# Designing a helical minibinder against SlyB

How does a small protein grip a surface that is mostly charge? The site on SlyB from Flavobacterium runs along extended helices crowded with lysine and arginine. These flexible side chains are comfortable in water, so any contact with a binder must compete with solvent.

Target sequence: MKAHLLLLLLTIAPFAASAQFSSAQRQMNMSNNIVRQQNQMSLQIQRQQRDLANYSSMLATTENKLRTAEKKNEKLSRKLKEKQADLALKQERLSNLKNNNSPEKNITTAEKKTTEAEKKVRETNTKIQTTASQITALKSELEATKKEQEALKAKKEEKKRLKKEKKEAGE

The starting binder is an acidic, 84-residue design with two helices: SQEEKEEEIEQLDAELQILEIIIMALDEIQDDLEDIAIDGIDDDGGESEIIIDILEAIIEVLDPIVDKLEKKMRKLFKKIDDIE

Structure prediction before any mutation:
Amino acid sequence: MKAHLLLLLLTIAPFAASAQFSSAQRQMNMSNNIVRQQNQMSLQIQRQQRDLANYSSMLATTENKLRTAEKKNEKLSRKLKEKQADLALKQERLSNLKNNNSPEKNITTAEKKTTEAEKKVRETNTKIQTTASQITALKSELEATKKEQEALKAKKEEKKRLKKEKKEAGE
Amino acid sequence: SQEEKEEEIEQLDAELQILEIIIMALDEIQDDLEDIAIDGIDDDGGESEIIIDILEAIIEVLDPIVDKLEKKMRKLFKKIDDIE
Repeated sequence: MKAHLLLLLLTIAPFAASAQFSSAQRQMNMSNNIVRQQNQMSLQIQRQQRDLANYSSMLATTENKLRTAEKKNEKLSRKLKEKQADLALKQERLSNLKNNNSPEKNITTAEKKTTEAEKKVRETNTKIQTTASQITALKSELEATKKEQEALKAKKEEKKRLKKEKKEAGE
Repeated sequence: SQEEKEEEIEQLDAELQILEIIIMALDEIQDDLEDIAIDGIDDDGGESEIIIDILEAIIEVLDPIVDKLEKKMRKLFKKIDDIE
């Protein structure tokens, strides 16, 4: 159930400064040992490949958030159409009651129901606008992150070419 | 000195690994909360609306935290690149 998820959320928030240090330190020690054992390997290339992989992970996360926001927008759009149809029915009923000079209590009840339906349409529209803004922001973040990854890749290739030229010139 | 550069890079790389672990955990929590909230949109109950509002509030608290961690990770990428 969702209570287990909430407990995980609450335990993660206070650990930023202290408790996660022990798990991260074990992982850090293993990484340092691997790097030291590979003294004959080019450490710089390995670190740059890790940085590129981290950008790929950030891209995947942003793509997932975008897909989720688009799914939310589709569901909200369908719900909006349902609420607009409900509002139209309530407006027609109210109009019929007024045209037939129905009892004032019936007209007042229909006015209240129409007002409630109008509120539901407005609330759904607000959520759609918020979600649309999120989609736009996520698309911009995705493009910016892709450009950062491409710039890192280009800089890595330039450094690799310059080091190769320096080695060949010195020999 | 080259030894000082390698030590600084190792420290920064360790900070990156810590940040990645934290960000991945927060992203997974946000994904789970979003899935629950999205599935609730199809329900018309008043209780579902309250639950969705709570979940969205939690997600709104997590968003700036993840943003700050991702920005710090980008700064560390640039620091390492400048040293190399």

Every structure and effect described here is a computational prediction, assessed at the interface, with no measurement behind it. Each candidate is made from the best design so far, the current lead, and compared with it.

## 1. R74I

R74I, in the binder's second helix, is expected to enhance affinity greatly. The arginine forms a hydrogen bond with target T145 and a salt bridge with E148. Isoleucine gives up both and lies against target Y55 and M58, while binder E20 and Q30 gain hydrogen bonds to N54 and K65. Covering a nonpolar patch is probably worth more than the exposed polar pairs. This candidate becomes the current lead.

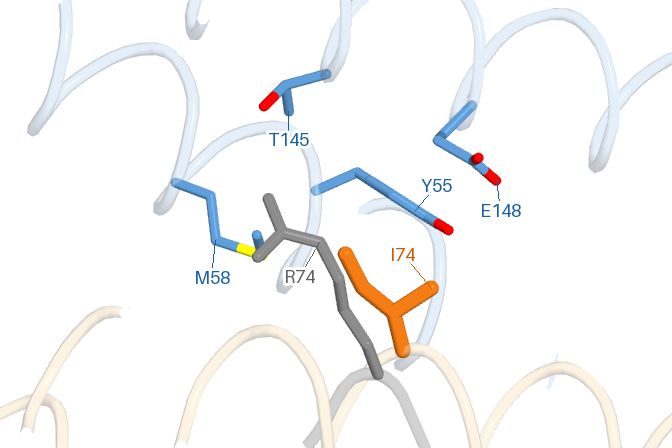
R74I near target Y55, M58, T145 and E148, with the old side chain in gray, the new one in orange and target residues in blue. Dashes in these pictures mark polar contacts in a single prediction; some don't hold up in repeat predictions, and the text doesn't count them.

## 2. E6D/D44P

With E6D/D44P, computed binding goes down. In helix 1, the shorter D6 hardly reaches target Q40, formerly a hydrogen-bond partner. In the loop, proline removes a salt bridge to target K79 and also constrains the backbone. Either substitution could be responsible, and neither is kept.

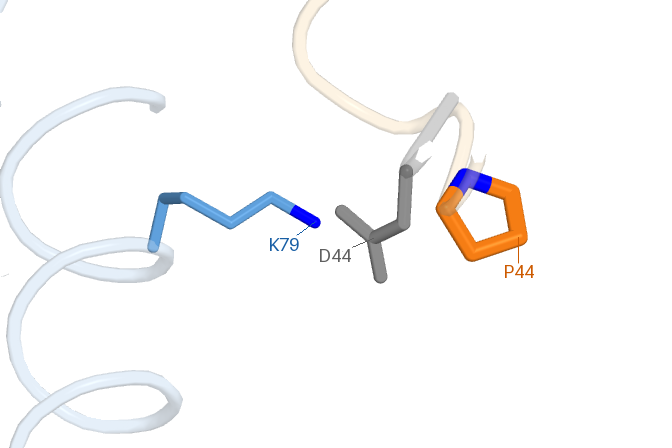
D44P beside target K79.

## 3. I51T

I51T is predicted to be tolerated, with no clear gain. Neither side chain at this helix 2 position makes lasting contact with the target, which may explain the indifference. The current lead stays.

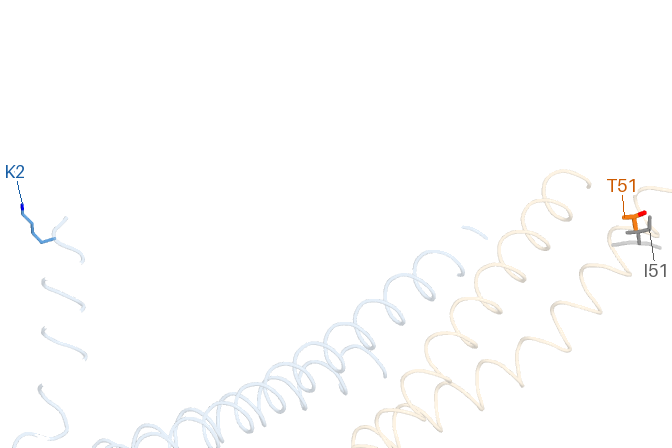
I51T, shown with target K2.

## 4. D63Q/E70M/E84Y

D63Q/E70M/E84Y is far inferior by the score. In the current lead, D63 grazes target K65, E70 rests on M58, and the terminal E84 touches Q44 and pairs with R47. Removing three acids may weaken attraction to this basic surface, but the candidate cannot be placed reliably, so its contacts offer no explanation. It is dropped.

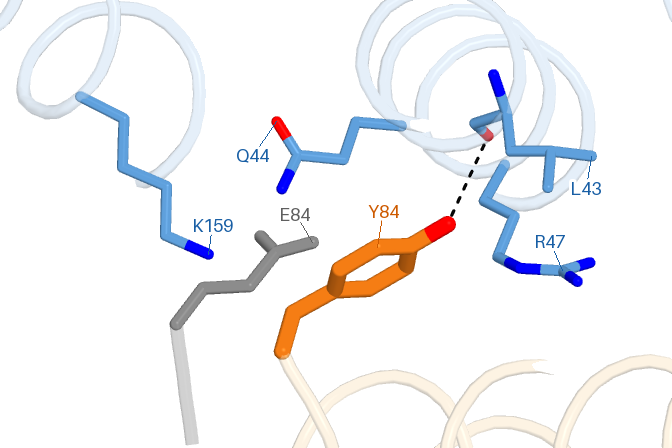
E84Y with target L43, Q44, R47 and K159.

## 5. I41L/M73H

I41L/M73H is predicted to be severely damaging. At the end of helix 1, L41 preserves the packing on target K75 and L76 and adds a backbone hydrogen bond to K79. In helix 2, H73 loses methionine's contacts with target N54 and M58. The binder shifts, gaining contacts through E6 but losing those of I9, Q30 and E70. A polar ring beside M58 is a plausible cause, though it is not tested alone. Both substitutions are discarded.

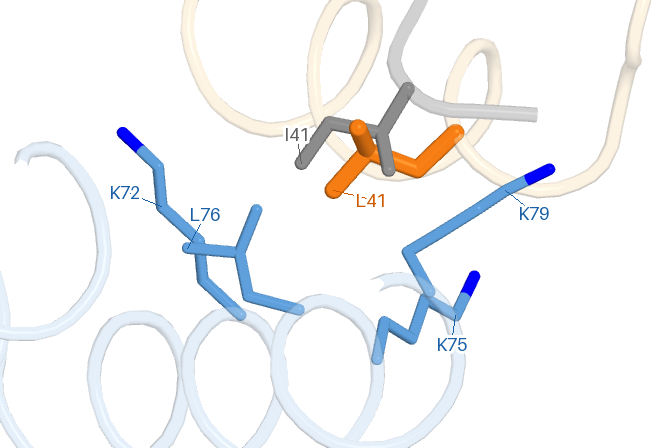
I41L among target K72, K75, L76 and K79.

## 6. D13V/D44E/I54K

Computed binding goes down sharply for D13V/D44E/I54K. Valine cannot reproduce the salt bridges from D13, in helix 1, to target R47 and R50. D44E retains the charge that faces K79, and I54K puts a charge at a helix 2 position with no regular target partner. No dependable binding mode emerges, leaving the cause uncertain and the current lead in place.

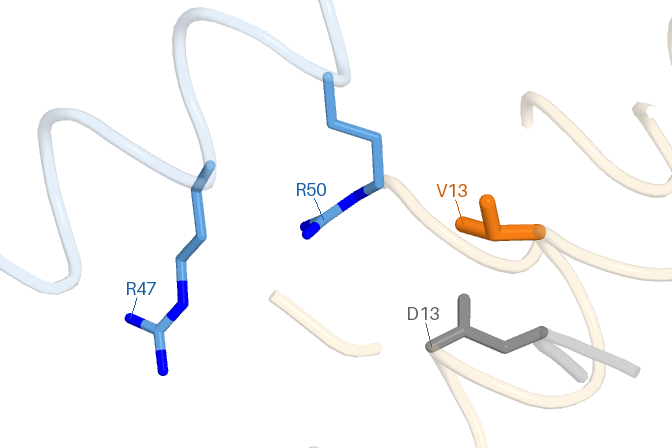
D13V beside target R47 and R50.

## 7. I54T/D81T

I54T/D81T is expected to reduce affinity substantially. Near the end of helix 2, T81 rests on target L152, K155 and K156 but lacks aspartate's salt bridges to K155 and K159. Binder I74 also loses contact with Y55. Position 54 stays clear of the target, so any effect there is probably indirect, perhaps through the binder's own packing. The pair is not kept.

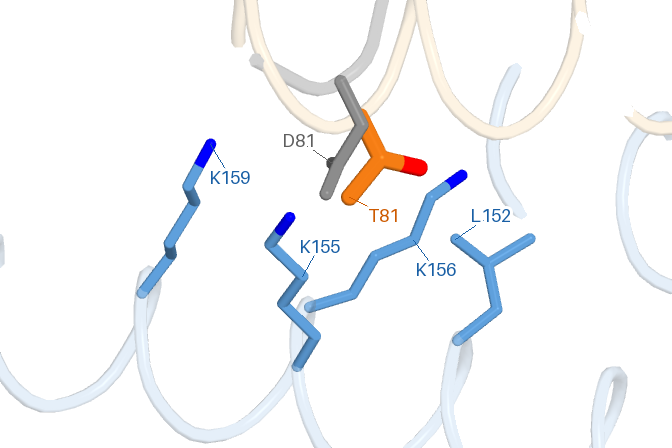
D81T with target L152, K155, K156 and K159.

## 8. I38L/M73L

I38L/M73L is superior by the score. In helix 1, L38 trades target T68 for K71, still lies along K72 and K75, and adds a backbone hydrogen bond to K75. Lysine's hydrocarbon stem can serve as a packing surface for such a side chain. L73 preserves methionine's contacts with target N54 and M58. Elsewhere, some salt bridges form and others break, and neither leucine can be credited alone. Both enter the current lead.

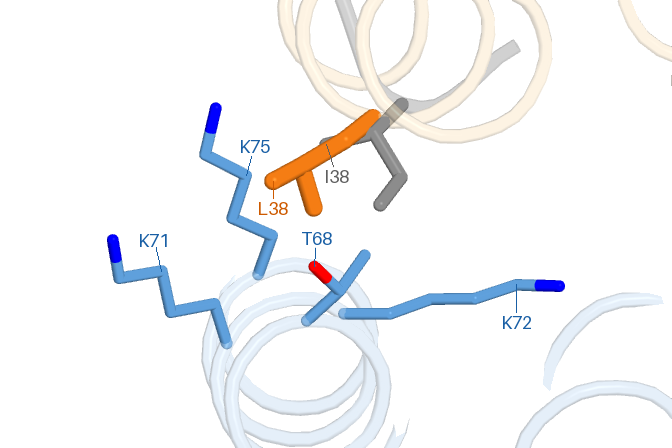
I38L against target T68, K71, K72 and K75.

## 9. G46D/E56D/F77I

Computed binding goes up with G46D/E56D/F77I, all in helix 2. D46 only brushes target K120, and D56 maintains the salt bridge to K72. I77 keeps phenylalanine's contacts with D51 and Y55 but leaves N54, while binder D81 gains a salt bridge to K156. A smaller side chain may seat the helix better, or the added acid may help. All three are carried forward.

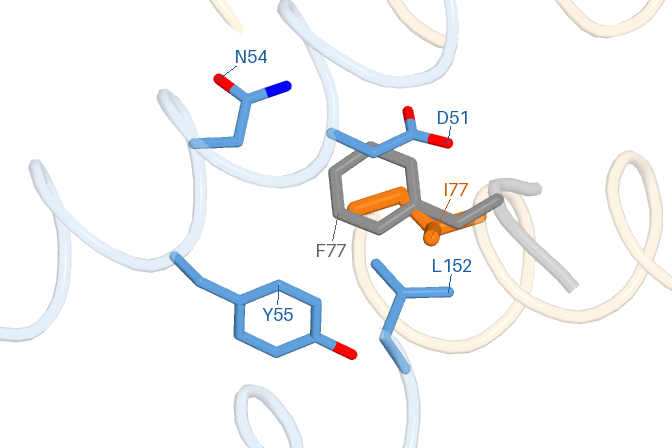
F77I with target D51, N54, Y55 and L152.

## 10. I80V/D81T

I80V/D81T is predicted to be roughly neutral. V80 loses a marginal contact with target R47 and R50, and T81 exchanges K155, K156 and K159 for a hydrogen bond to N100. The binder now sits differently, so the similar outcome says little about the original interface. The current lead is unchanged.

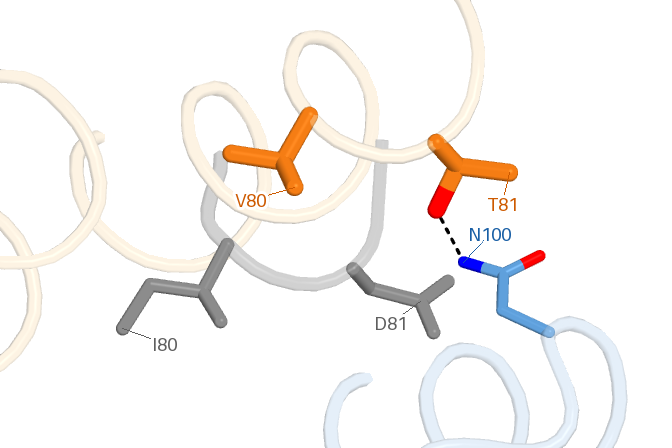
I80V/D81T near target N100, with the old binder superimposed on the new pose.

## 11. D81T

D81T alone leaves computed binding about level. Again the binder adopts another placement, with T81 hydrogen-bonded to target N100. The aspartate's lysine contacts may therefore help select this lead's binding mode. The result also casts suspicion on I54T in candidate 7, although that came from an earlier lead. D81 stays.

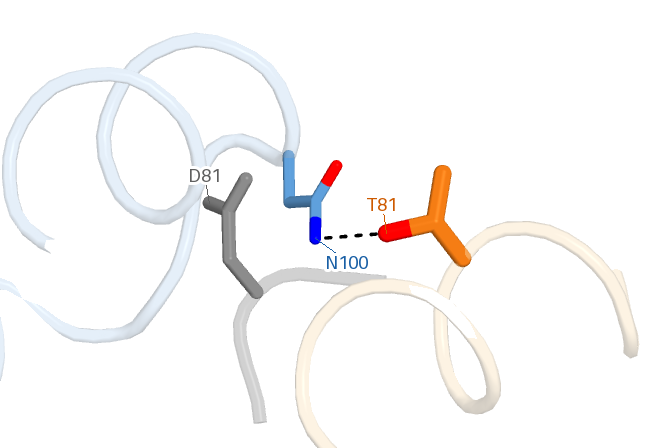
D81T near target N100, with the old binder overlaid on the new pose.

## 12. L16I/E49N/I80V

L16I/E49N/I80V is expected to reduce affinity. The binder relocates, and positions 16 and 80 both lose touch with target R50. N49, early in helix 2, forms hydrogen bonds to T61 and N64 in place of glutamate's salt bridge to K83. These new bonds belong to a different arrangement and apparently do not compensate. The candidate is set aside.

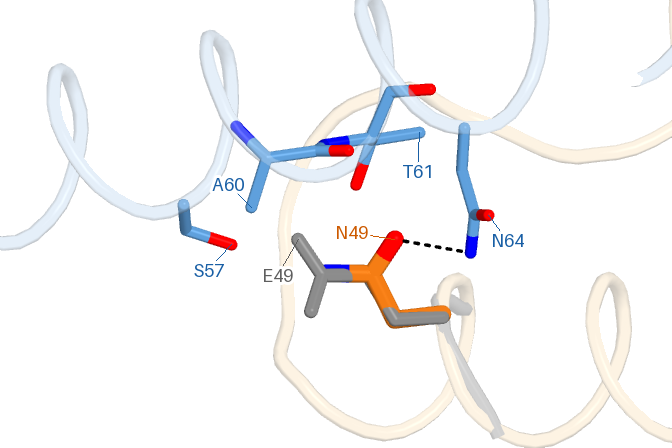
E49N with target S57, A60, T61 and N64, the old binder superimposed on the new pose.

## 13. E70K/K79E/D81T

E70K/K79E/D81T is predicted to be highly damaging. It reverses two charges in helix 2, at E70 beside target M58 and E141 and at binder K79, which has no stable target partner. It also removes D81's salt bridges. The modelled placement is too uncertain to reveal a cause, and nothing is retained.

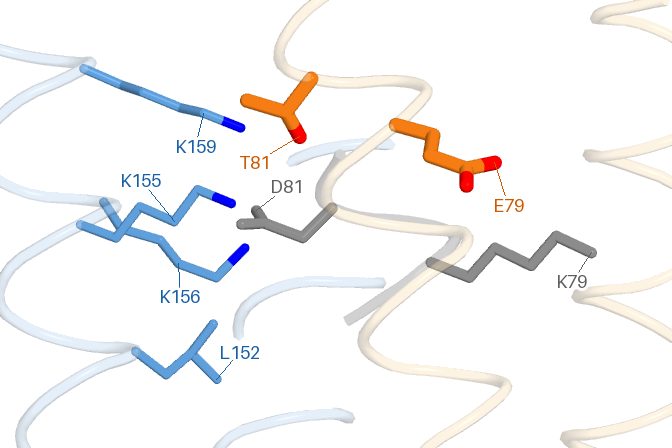
D81T and K79E with target L152, K155, K156 and K159, the variant overlaid on the earlier design's pose.

## 14. E6Q/L16I

E6Q/L16I is essentially equal by the score. Q6 loses the hydrogen bond to target Q40, while I16 rests on R50 as leucine does. In hindsight, this points tentatively to D44P in candidate 2 and E49N in candidate 12. The current lead stands.

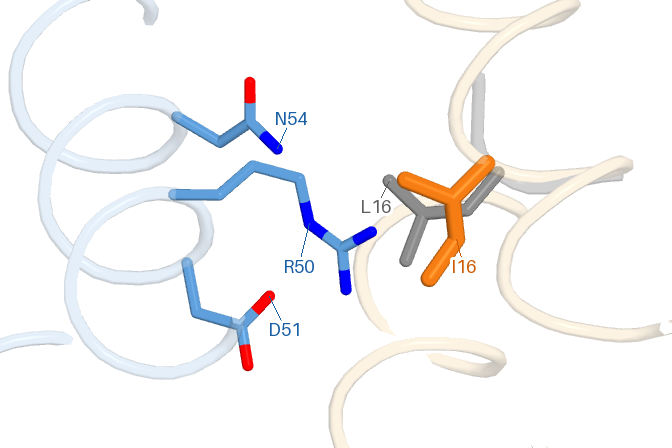
L16I with target R50, D51 and N54.

## 15. E70K

E70K alone is predicted to be tolerated, without clear benefit. Lysine still lies on target M58 and turns a like-charge approach to E141 into a salt bridge, but it comes close to the positive K65. Binder D81 also loses its bridge to K156. These effects may cancel, and the substitution is not adopted.

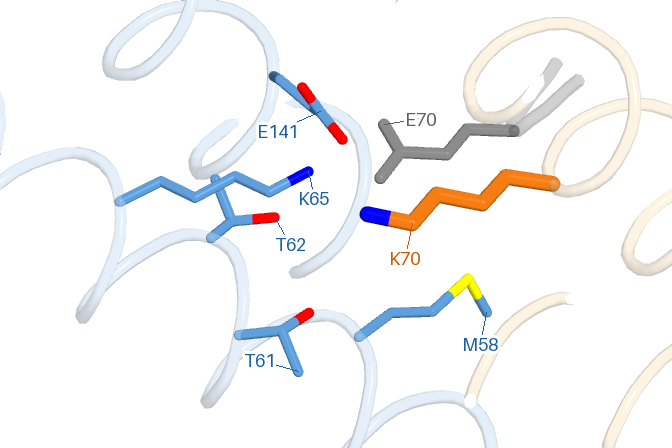
E70K among target M58, T61, T62, K65 and E141.

## What this target wants

The best design is candidate 9, carrying I38L/G46D/E56D/M73L/R74I/F77I. It is far superior to the start by the score, and its interface is modelled with confidence.

Final sequence: SQEEKEEEIEQLDAELQILEIIIMALDEIQDDLEDIALDGIDDDGDESEIIIDILDAIIEVLDPIVDKLEKKLIKLIKKIDDIE

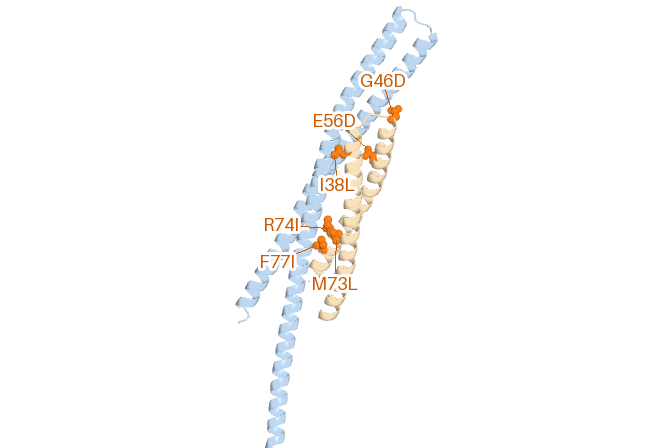
The final complex, with the target in pale blue, the binder in pale orange and side chains that differ from the start as orange spheres.

The predictions favor aliphatic side chains in two places. Binder L73, I74 and I77 cover the target patch around N54, Y55 and M58, with isoleucine at 74 the best-supported choice. Binder L38 and I41 lie along the target's lysine-rich stretch from K71 to L76.

Around these, the favored design pairs binder acids with target bases: D13 and E20 with R50, D42 with K75, D44 with K79, E49 with K83, D56 with K72, D81 with K155, K156 and K159, and E84 with R47. Binder positions 6, 16, 51 and 70 accept the substitutions seen in the neutral candidates.

The predictions argue against arginine at 74. More tentatively, since these changes come only in combination, they discourage histidine at 73, proline at 44, polar replacements for I54 and stripping away several acids at once. A new salt bridge need not raise computed binding, especially when it brings a like charge close.